Refining a nanobody against adenosylcobinamide kinase

The target is adenosylcobinamide kinase from Bacillaceae, an enzyme of vitamin B12 biosynthesis. Its site combines a loop carrying A8 and F9, a strand bearing L97, a loop running from M99 to M106, and helices presenting Y30, Y110 and charged residues such as K12, R13, D31, K55 and E58. Every structure and effect described here is a model's prediction, and none has been checked by experiment.

Target sequence: MQLVIGGAFSGKRNVVKNRHPGKLAWISAYDGRAVTEWKSCWDENATLVLEGWEKWLEDAIIQENDDEAVRKTLRNHFHYLMKEEQMRGEEVVLVMLEMGRGIVPMDSHYRRVRDLSGWVAQDAASLAREVHYVWHGVSERMK

Starting nanobody: QVQLQESGGGLVQAGGSLRLSCAASGNVDIIFATGWYRQAPGKEREFVAAILRDGSTSYADSVKGRFTISRDNAKNTVYLQMNSLKPEDTAVYYCASNDEGYWGQGTQVTVSS

Predicted starting complex, target first:
């Protein structure tokens, strides 16, 4: 499992496409897709790309007031994806927006999103085999 | 599906100001970030500024202190206030959302000396 993380408009999509030139199954929260759609949309011989985890996280915190329960739910998703990756012999790529740069949000809802996004990114980084940080269209391997 | 429409471009003298608008329509609840890019003739498209849903902002070094990005959530519109314009700011300005997933058509800004 690989993690590609960086700020908004840092070039994360191009980094993924350049690193994975084969067939891609691209599931994006930015297209209104649910994170669970990978169960039916992951074609054989395709790398699975899951983009927009901050939006899926925002959806989860609307339904759950316990931040640790939200974090555990997302960590369980990562473990399930790692099992499926191993069983299929294909790769999973997580694409995450780096949050926590700039001014702290005034809205408590967006503070929850920011803090949880940081913790979820740490969990994903700990489980991922490779971590790529993207900045200004350039990537650096961090792990 | 998101549609983006830029407006507010035009011809302005050096030292002048313009305000660009990016109006979003369609499924706007999926927009987490909105940004501005620009492309001068014969040059690569370059990042200018972005604003996230949480209100945090970022700017290219070349425009810091001169340009301000802002959002009107009631109108689903993002603004780029461009002050102290220079001839090198002449470009087509593009609005984009969600890491370049959606693009506007572009608006021309021309800064004369």
């Amino acid at each position: 499992m690989q993690l590609v993380i960086g700020g908004a408009f840092s070039g994360k999509r191009n980094v993924v496409k350049n690193r994975h030139p084969g067939k891609l199954a691209w599931i994006s929260a930015y297209d209104g897709r649910a994170v669970t759609e990978w169960k039916s949309c992951w074609d054989e011989n395709a790398t699975l790309v899951l983009e927009g985890w901050e939006k899926w996280l925002e959806d989860a915190i609307i339904q759950e007031n316990d931040d640790e329960a939200v974090r555990k739910t997302l960590r369980n998703h990562f473990h399930y994806l790692m099992k499926e990756e191993q069983m299929r012999g294909e790769e999973v790529v997580l694409v995450m927006l780096e949050m926590g740069r700039g001014i702290v949000p005034m809205d408590s809802h967006y503070r929850r999103v920011r803090d949880l996004s940081g913790w979820v990114a740490q969990d994903a980084a700990s489980l991922a085999r490779e971590v790529h940080y993207v900045w200004h269209g350039v990537s650096e391997r961090m792990k | 599906q998101v549609q983006l429409q830029e407006s507010g471009g035009g011809l302005v003298q050096a030292g002048g100001s313009l305000r660009l608008s990016c109006a979003a329509s369609g499924n706007v609840d999926i927009i987490f970030a909105t940004g501005w890019y620009r492309q001068a003739p014969g040059k690569e498209r370059e990042f200018v500024a972005a604003i996230l849903r949480d209100g945090s902002t970022s700017y290219a070094d070349s425009v810091k202190g001169r340009f301000t990005i802002s959002r009107d959530n009631a109108k689903n519109t993002v603004y780029l206030q461009m002050n102290s314009l220079k001839p090198e700011d002449t470009a087509v300005y593009y609005c984009a959302s969600n890491d370049e997933g959606y693009w506007g058509q572009g608006t021309q800004v021309t800064v004369s000396s």

Residues are numbered sequentially along each chain, without an antibody numbering scheme. Those labelled "target" belong to the enzyme, and all others to the nanobody. Each round mutates the working design, the best so far, and is judged against it.

The first round pairs A50T with R53S in CDR2. A50 rests against target F9, while R53 forms a salt bridge with target E58 and leans on target Y110. The predicted effect is strongly negative, and the pair is dropped. No reliable complex emerges. Serine cannot supply the positive charge and branched threonine may crowd the phenyl ring, but the two effects cannot be separated.

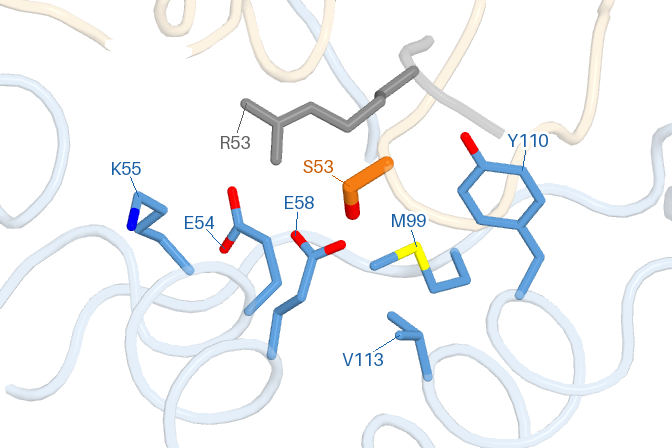
R53S near target K55, E58 and Y110, with the old side chain in gray, the new one in orange and target residues in blue. Here and below, any dashes link polar atoms that lie close in one sampled model; only those that persist from model to model count as bonds in the text.

Next comes G101R in CDR3, where the glycine only grazes target R13. The mutation is predicted to be tolerated without real gain, so glycine stays. The arginine makes a salt bridge with target D31 but sits near the positive target R13, and I30 loses touch with target Y30. These gains and costs plausibly cancel.

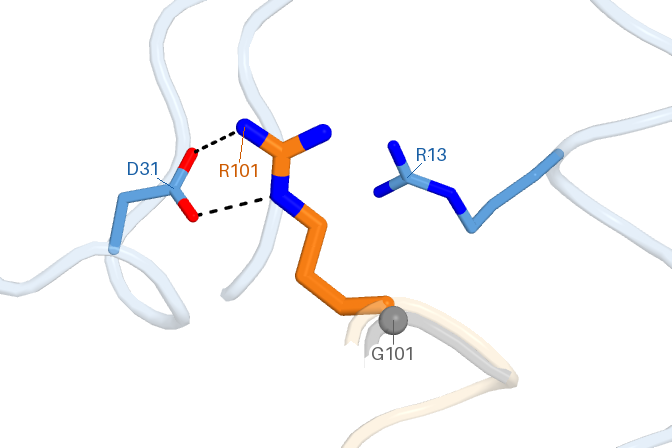
G101R with target R13 and D31.

I30N in CDR1 and N98Y in CDR3 alter two residues that both lie against target Y30. Together they are predicted to be severely damaging, and neither is kept. The model cannot place this variant with confidence. A bulky tyrosine may not fit at 98, though the asparagine at 30 could also be responsible.

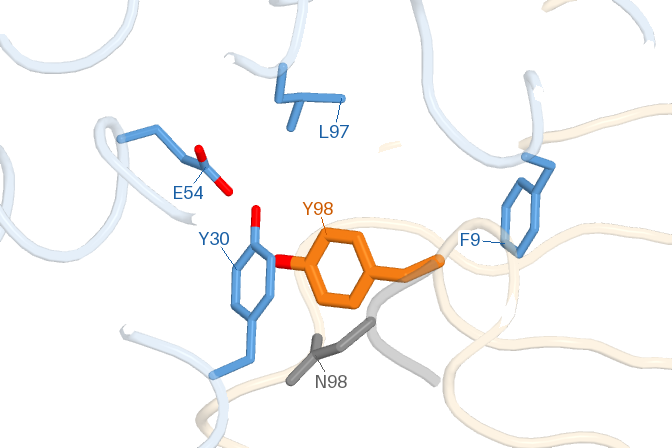
N98Y amid target F9, Y30, E54 and L97.

The following round combines I30S and A33M in CDR1. I30 contacts target Y30, and A33 reaches only target F9. The pair is predicted to strengthen binding and enters the working design. S30 still touches target Y30 and adds a hydrogen bond to its backbone. M33 extends to target A8, F9, Y30 and L97, while F32 picks up target K55. Flexible, nonpolar methionine seems suited to this hydrophobic hollow, although this round alone cannot divide the credit.

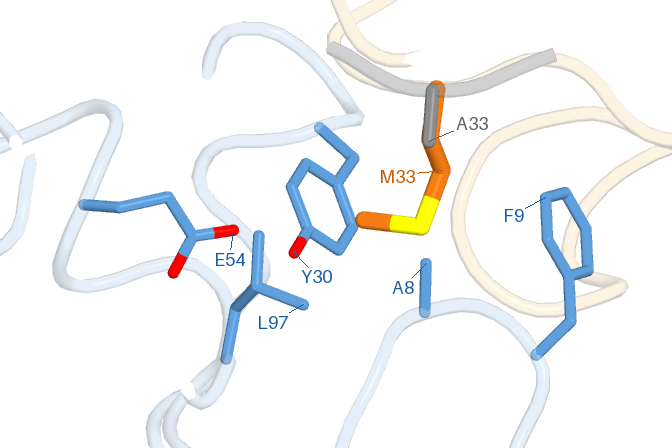
A33M among target A8, F9, Y30 and L97.

D54S changes a CDR2 aspartate that lies against target P105 and Y110. Here the predicted effect is negative, and aspartate is retained. Serine keeps the contact with target Y110 but not with target P105, suggesting that the smaller side chain covers too little of this surface.

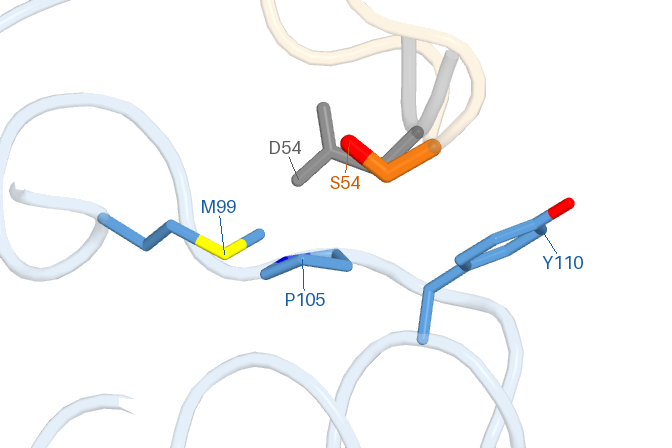
D54S beside target M99, P105 and Y110.

M33A restores the starting alanine in place of the methionine touching target A8, F9, Y30 and L97. The reversal is predicted to weaken binding, so M33 remains. Alanine reaches only target F9, and the design does worse even though R53 no longer sits near the like charge of target K55. Because S30 is unchanged, this isolates a contribution from methionine, most likely through filling the hollow.

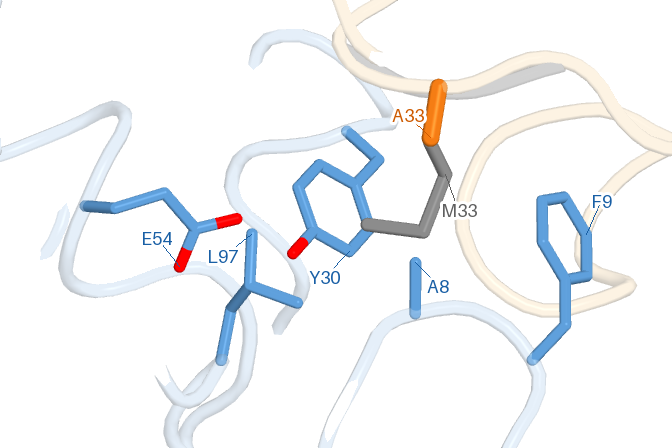
M33A with target A8, F9, Y30 and L97.

In CDR2, L52I swaps a leucine touching target A8 for its isomer. This is predicted to be advantageous and is carried forward. Isoleucine keeps target A8 and adds target L97, while D54 gains contact with target M99. Branching closer to the backbone apparently matches the nonpolar surface better, with no change in size.

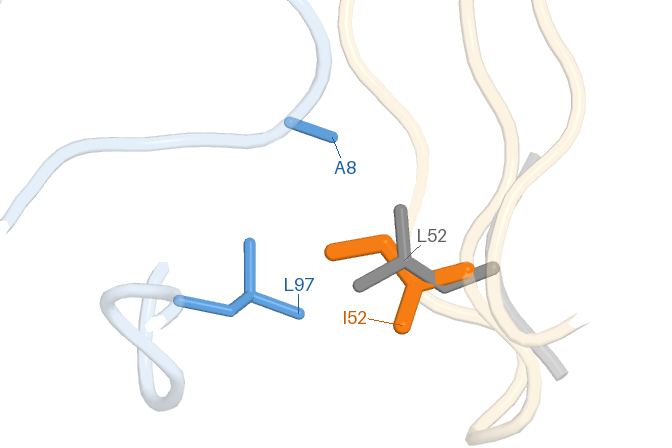
L52I next to target A8 and L97.

N27R in CDR1 is then tried with D99M in CDR3. N27 only skims target D31 and G32. D99 hydrogen-bonds to the backbone of target F9 and forms a salt bridge with target K12, though it lies near the negative target E51. The predicted effect is sharply negative, and the working design stands. No dependable binding mode is found. Methionine can replace neither polar interaction, making it the likelier cause, but N27R is not tested alone.

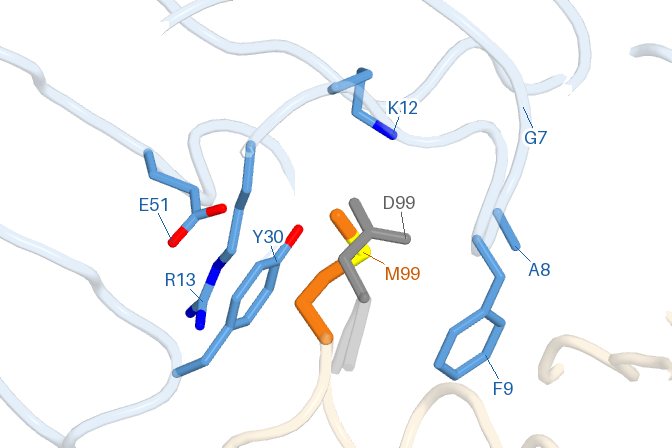
D99M surrounded by target F9, K12, R13 and E51.

Another round joins G35H in CDR1 with I52L. G35 has only a glancing contact with target F9, and I52 meets target A8 and L97. The combination is predicted to be highly damaging and is discarded. Its placement on the target is uncertain. Since earlier designs accommodate leucine at 52, suspicion falls on histidine, which may intrude on the space target F9 occupies.

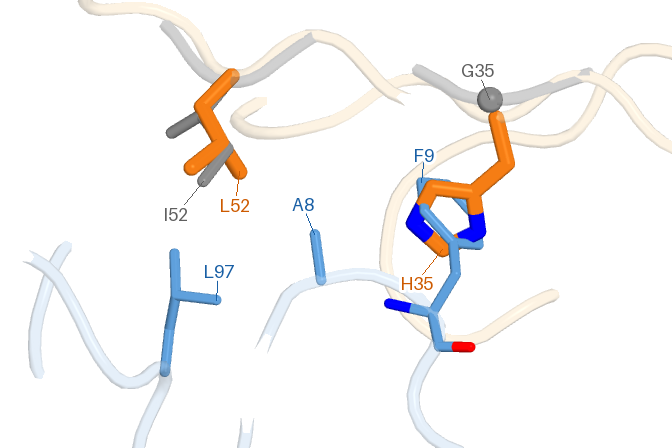
I52L and G35H laid onto the earlier design's pose, with target A8, F9 and L97.

R53K replaces an arginine that bridges to target E58, touches target Y110 and presses against the like-charged target K55. The predicted effect is neutral, and arginine stays in the working design. Lysine preserves the salt bridge and the tyrosine contact while standing clear of target K55. Either positive side chain appears able to do the job.

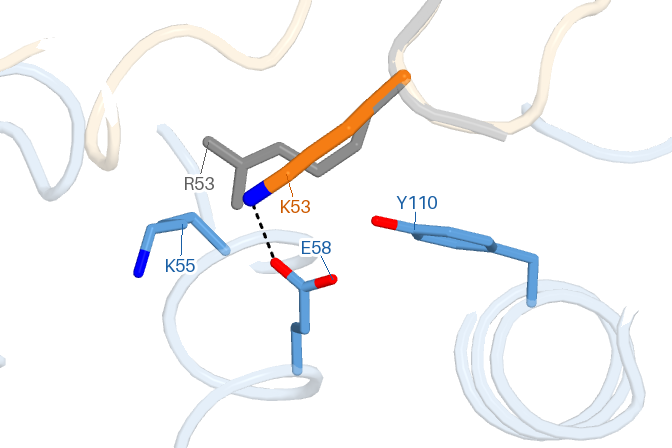
R53K with target K55, E58 and Y110.

R53K is now combined with N98G and G101Q in CDR3. R53 has the contacts just described, N98 rests on target Y30, and G101 brushes target R13. The predicted effect is positive, and all three are adopted. K53 holds the salt bridge, while G98 makes only faint contact with target R13 and Y30. Q101 lies along target R13 and hydrogen-bonds to target D31. Elsewhere, D29 meets target K55 and S30 loses its backbone hydrogen bond.

Since R53K alone changes little, the gain probably involves the CDR3 mutations, individually or in combination. Uncharged glutamine may suit a spot between opposite charges, as it can bond to one without repelling the other.

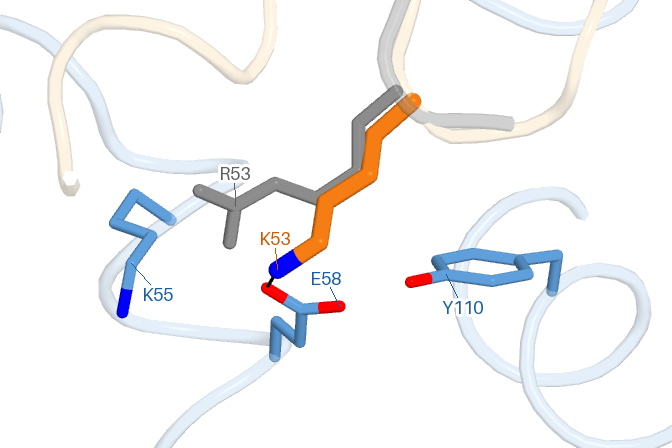
R53K in the triple mutant, with target K55, E58 and Y110.

F32R and G35D both fall in CDR1. F32 spreads across target E54, K55, E58, L97 and M99, whereas G35 just reaches target F9. The pair is predicted to weaken binding greatly and is set aside. The model settles on no trustworthy arrangement. Arginine gives up a broad aromatic contact and aspartate puts a charge beside a nonpolar ring, so either could be at fault.

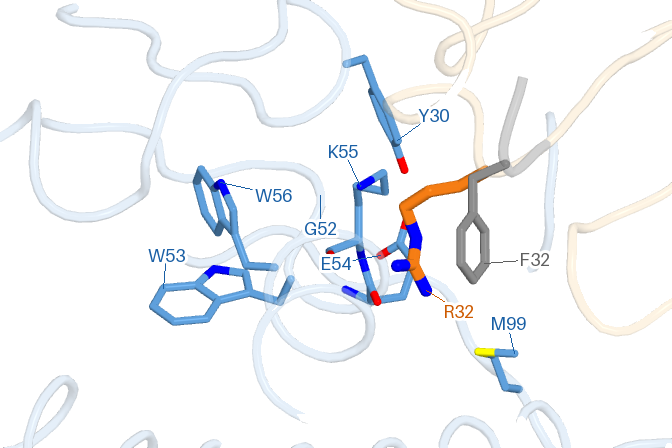
F32R laid onto the earlier design's pose, near target Y30, E54, K55 and M99.

E100D shortens a CDR3 glutamate that lies against target F9. It is predicted to be tolerated, with no clear benefit, and glutamate is kept. The aspartate leaves target F9 for a salt bridge with target R13, to which Q101 also gains a hydrogen bond. The new polar contacts may merely offset the lost packing.

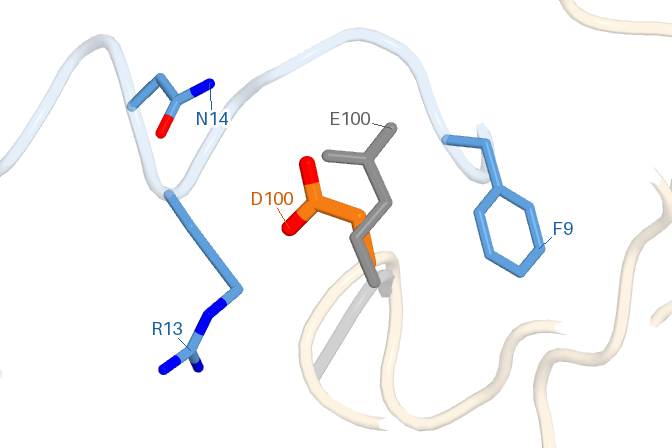
E100D with target F9, R13 and N14.

K53A trims the lysine that pairs with target E58 and touches target Y110. The predicted effect is strongly negative, so lysine stays. Alanine still contacts the tyrosine, but the salt bridge is gone, F32 loses target E58, and I52 loses target A8. Given that arginine and lysine both work, a long, positive side chain probably anchors this part of the interface.

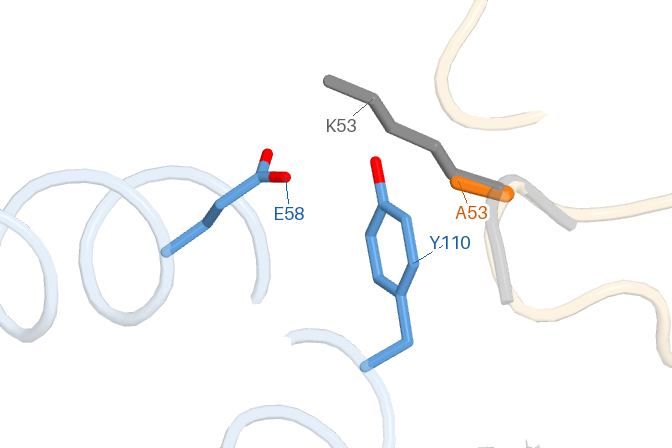
K53A with target E58 and Y110.

G35L in CDR1 is paired with Y102R in CDR3. G35 sits at the edge of target F9, and Y102 hydrogen-bonds to target D31. These mutations are predicted to be very damaging and are not retained. No convincing complex is obtained. As with histidine and aspartate, leucine may simply be too large for position 35, although replacing the tyrosine could matter too.

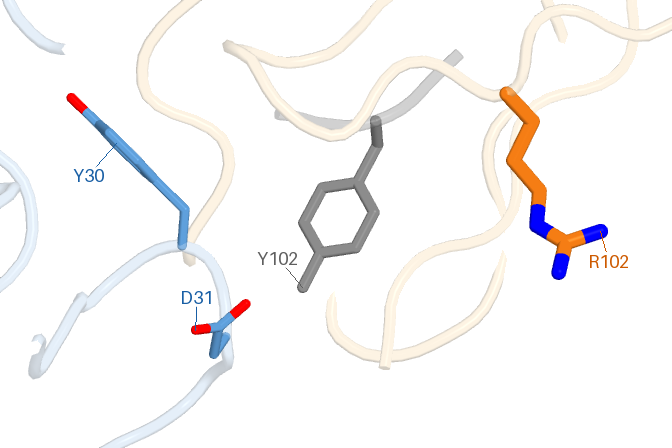
Y102R laid onto the earlier design's pose, with target Y30 and D31.

D29S alters a CDR1 aspartate that touches target K55 and forms a salt bridge with it. The mutation is predicted to strengthen binding and joins the working design. Serine has little contact with that lysine, but S30 regains its hydrogen bond to the backbone of target Y30, and F32 gains target Y30 while releasing target E58. A better-seated loop seems to be worth more than this salt bridge.

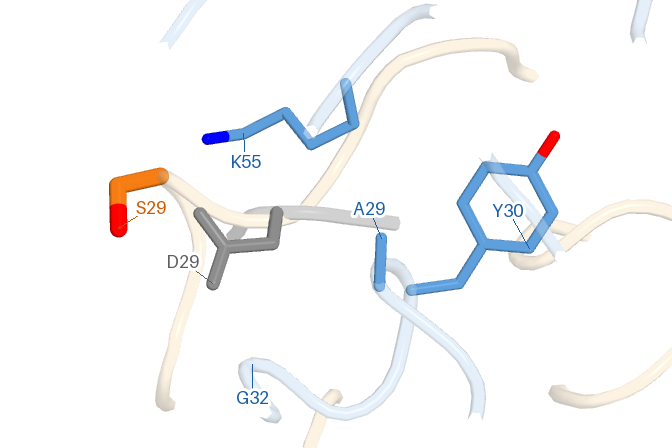
D29S near target A29, Y30, G32 and K55.

This design is the best overall. It carries D29S, I30S, A33M, L52I, R53K, N98G and G101Q, has a confidently modelled interface, and is predicted to be a large improvement on the start.

Final nanobody: QVQLQESGGGLVQAGGSLRLSCAASGNVSSIFMTGWYRQAPGKEREFVAAIIKDGSTSYADSVKGRFTISRDNAKNTVYLQMNSLKPEDTAVYYCASGDEQYWGQGTQVTVSS

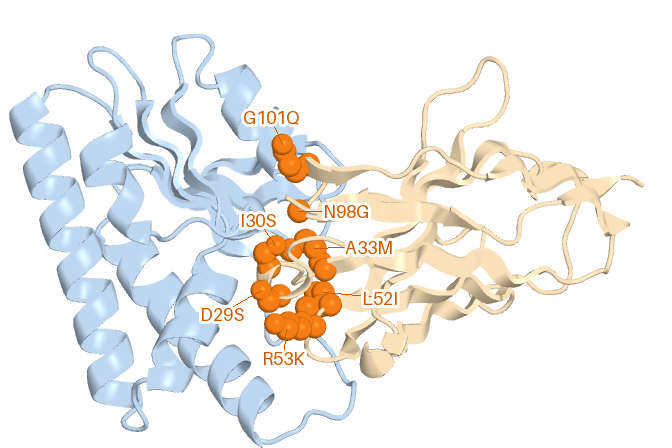
The final complex, with the target in pale blue, the nanobody in pale orange and side chains that differ from the start as orange spheres.

The predictions favor a nonpolar core around target A8, F9, Y30 and L97. It uses methionine at 33, isoleucine at 52 and the aromatic F32, with Y37, F47 and A50 gathered around target F9. Around that core, they favor lysine or arginine at 53 facing target E58, aspartate over serine at 54, and serine over aspartate at 29. The best design also has S30 bonding to the backbone of target Y30, D99 pairing with target K12, Q101 engaging target R13, Y102 bonding to target D31, and glycine at 98, though their individual contributions are not isolated.

The clearest things to avoid are shrinking 33 and removing the long, positive side chain at 53. Enlarging G35, adding bulk at 98, and replacing F32 or D99 also look risky, but that evidence comes only from paired mutations. Extra salt bridges at 100 or 101 bring no predicted gain, so a new charge pair is best judged by what it does to the neighboring contacts.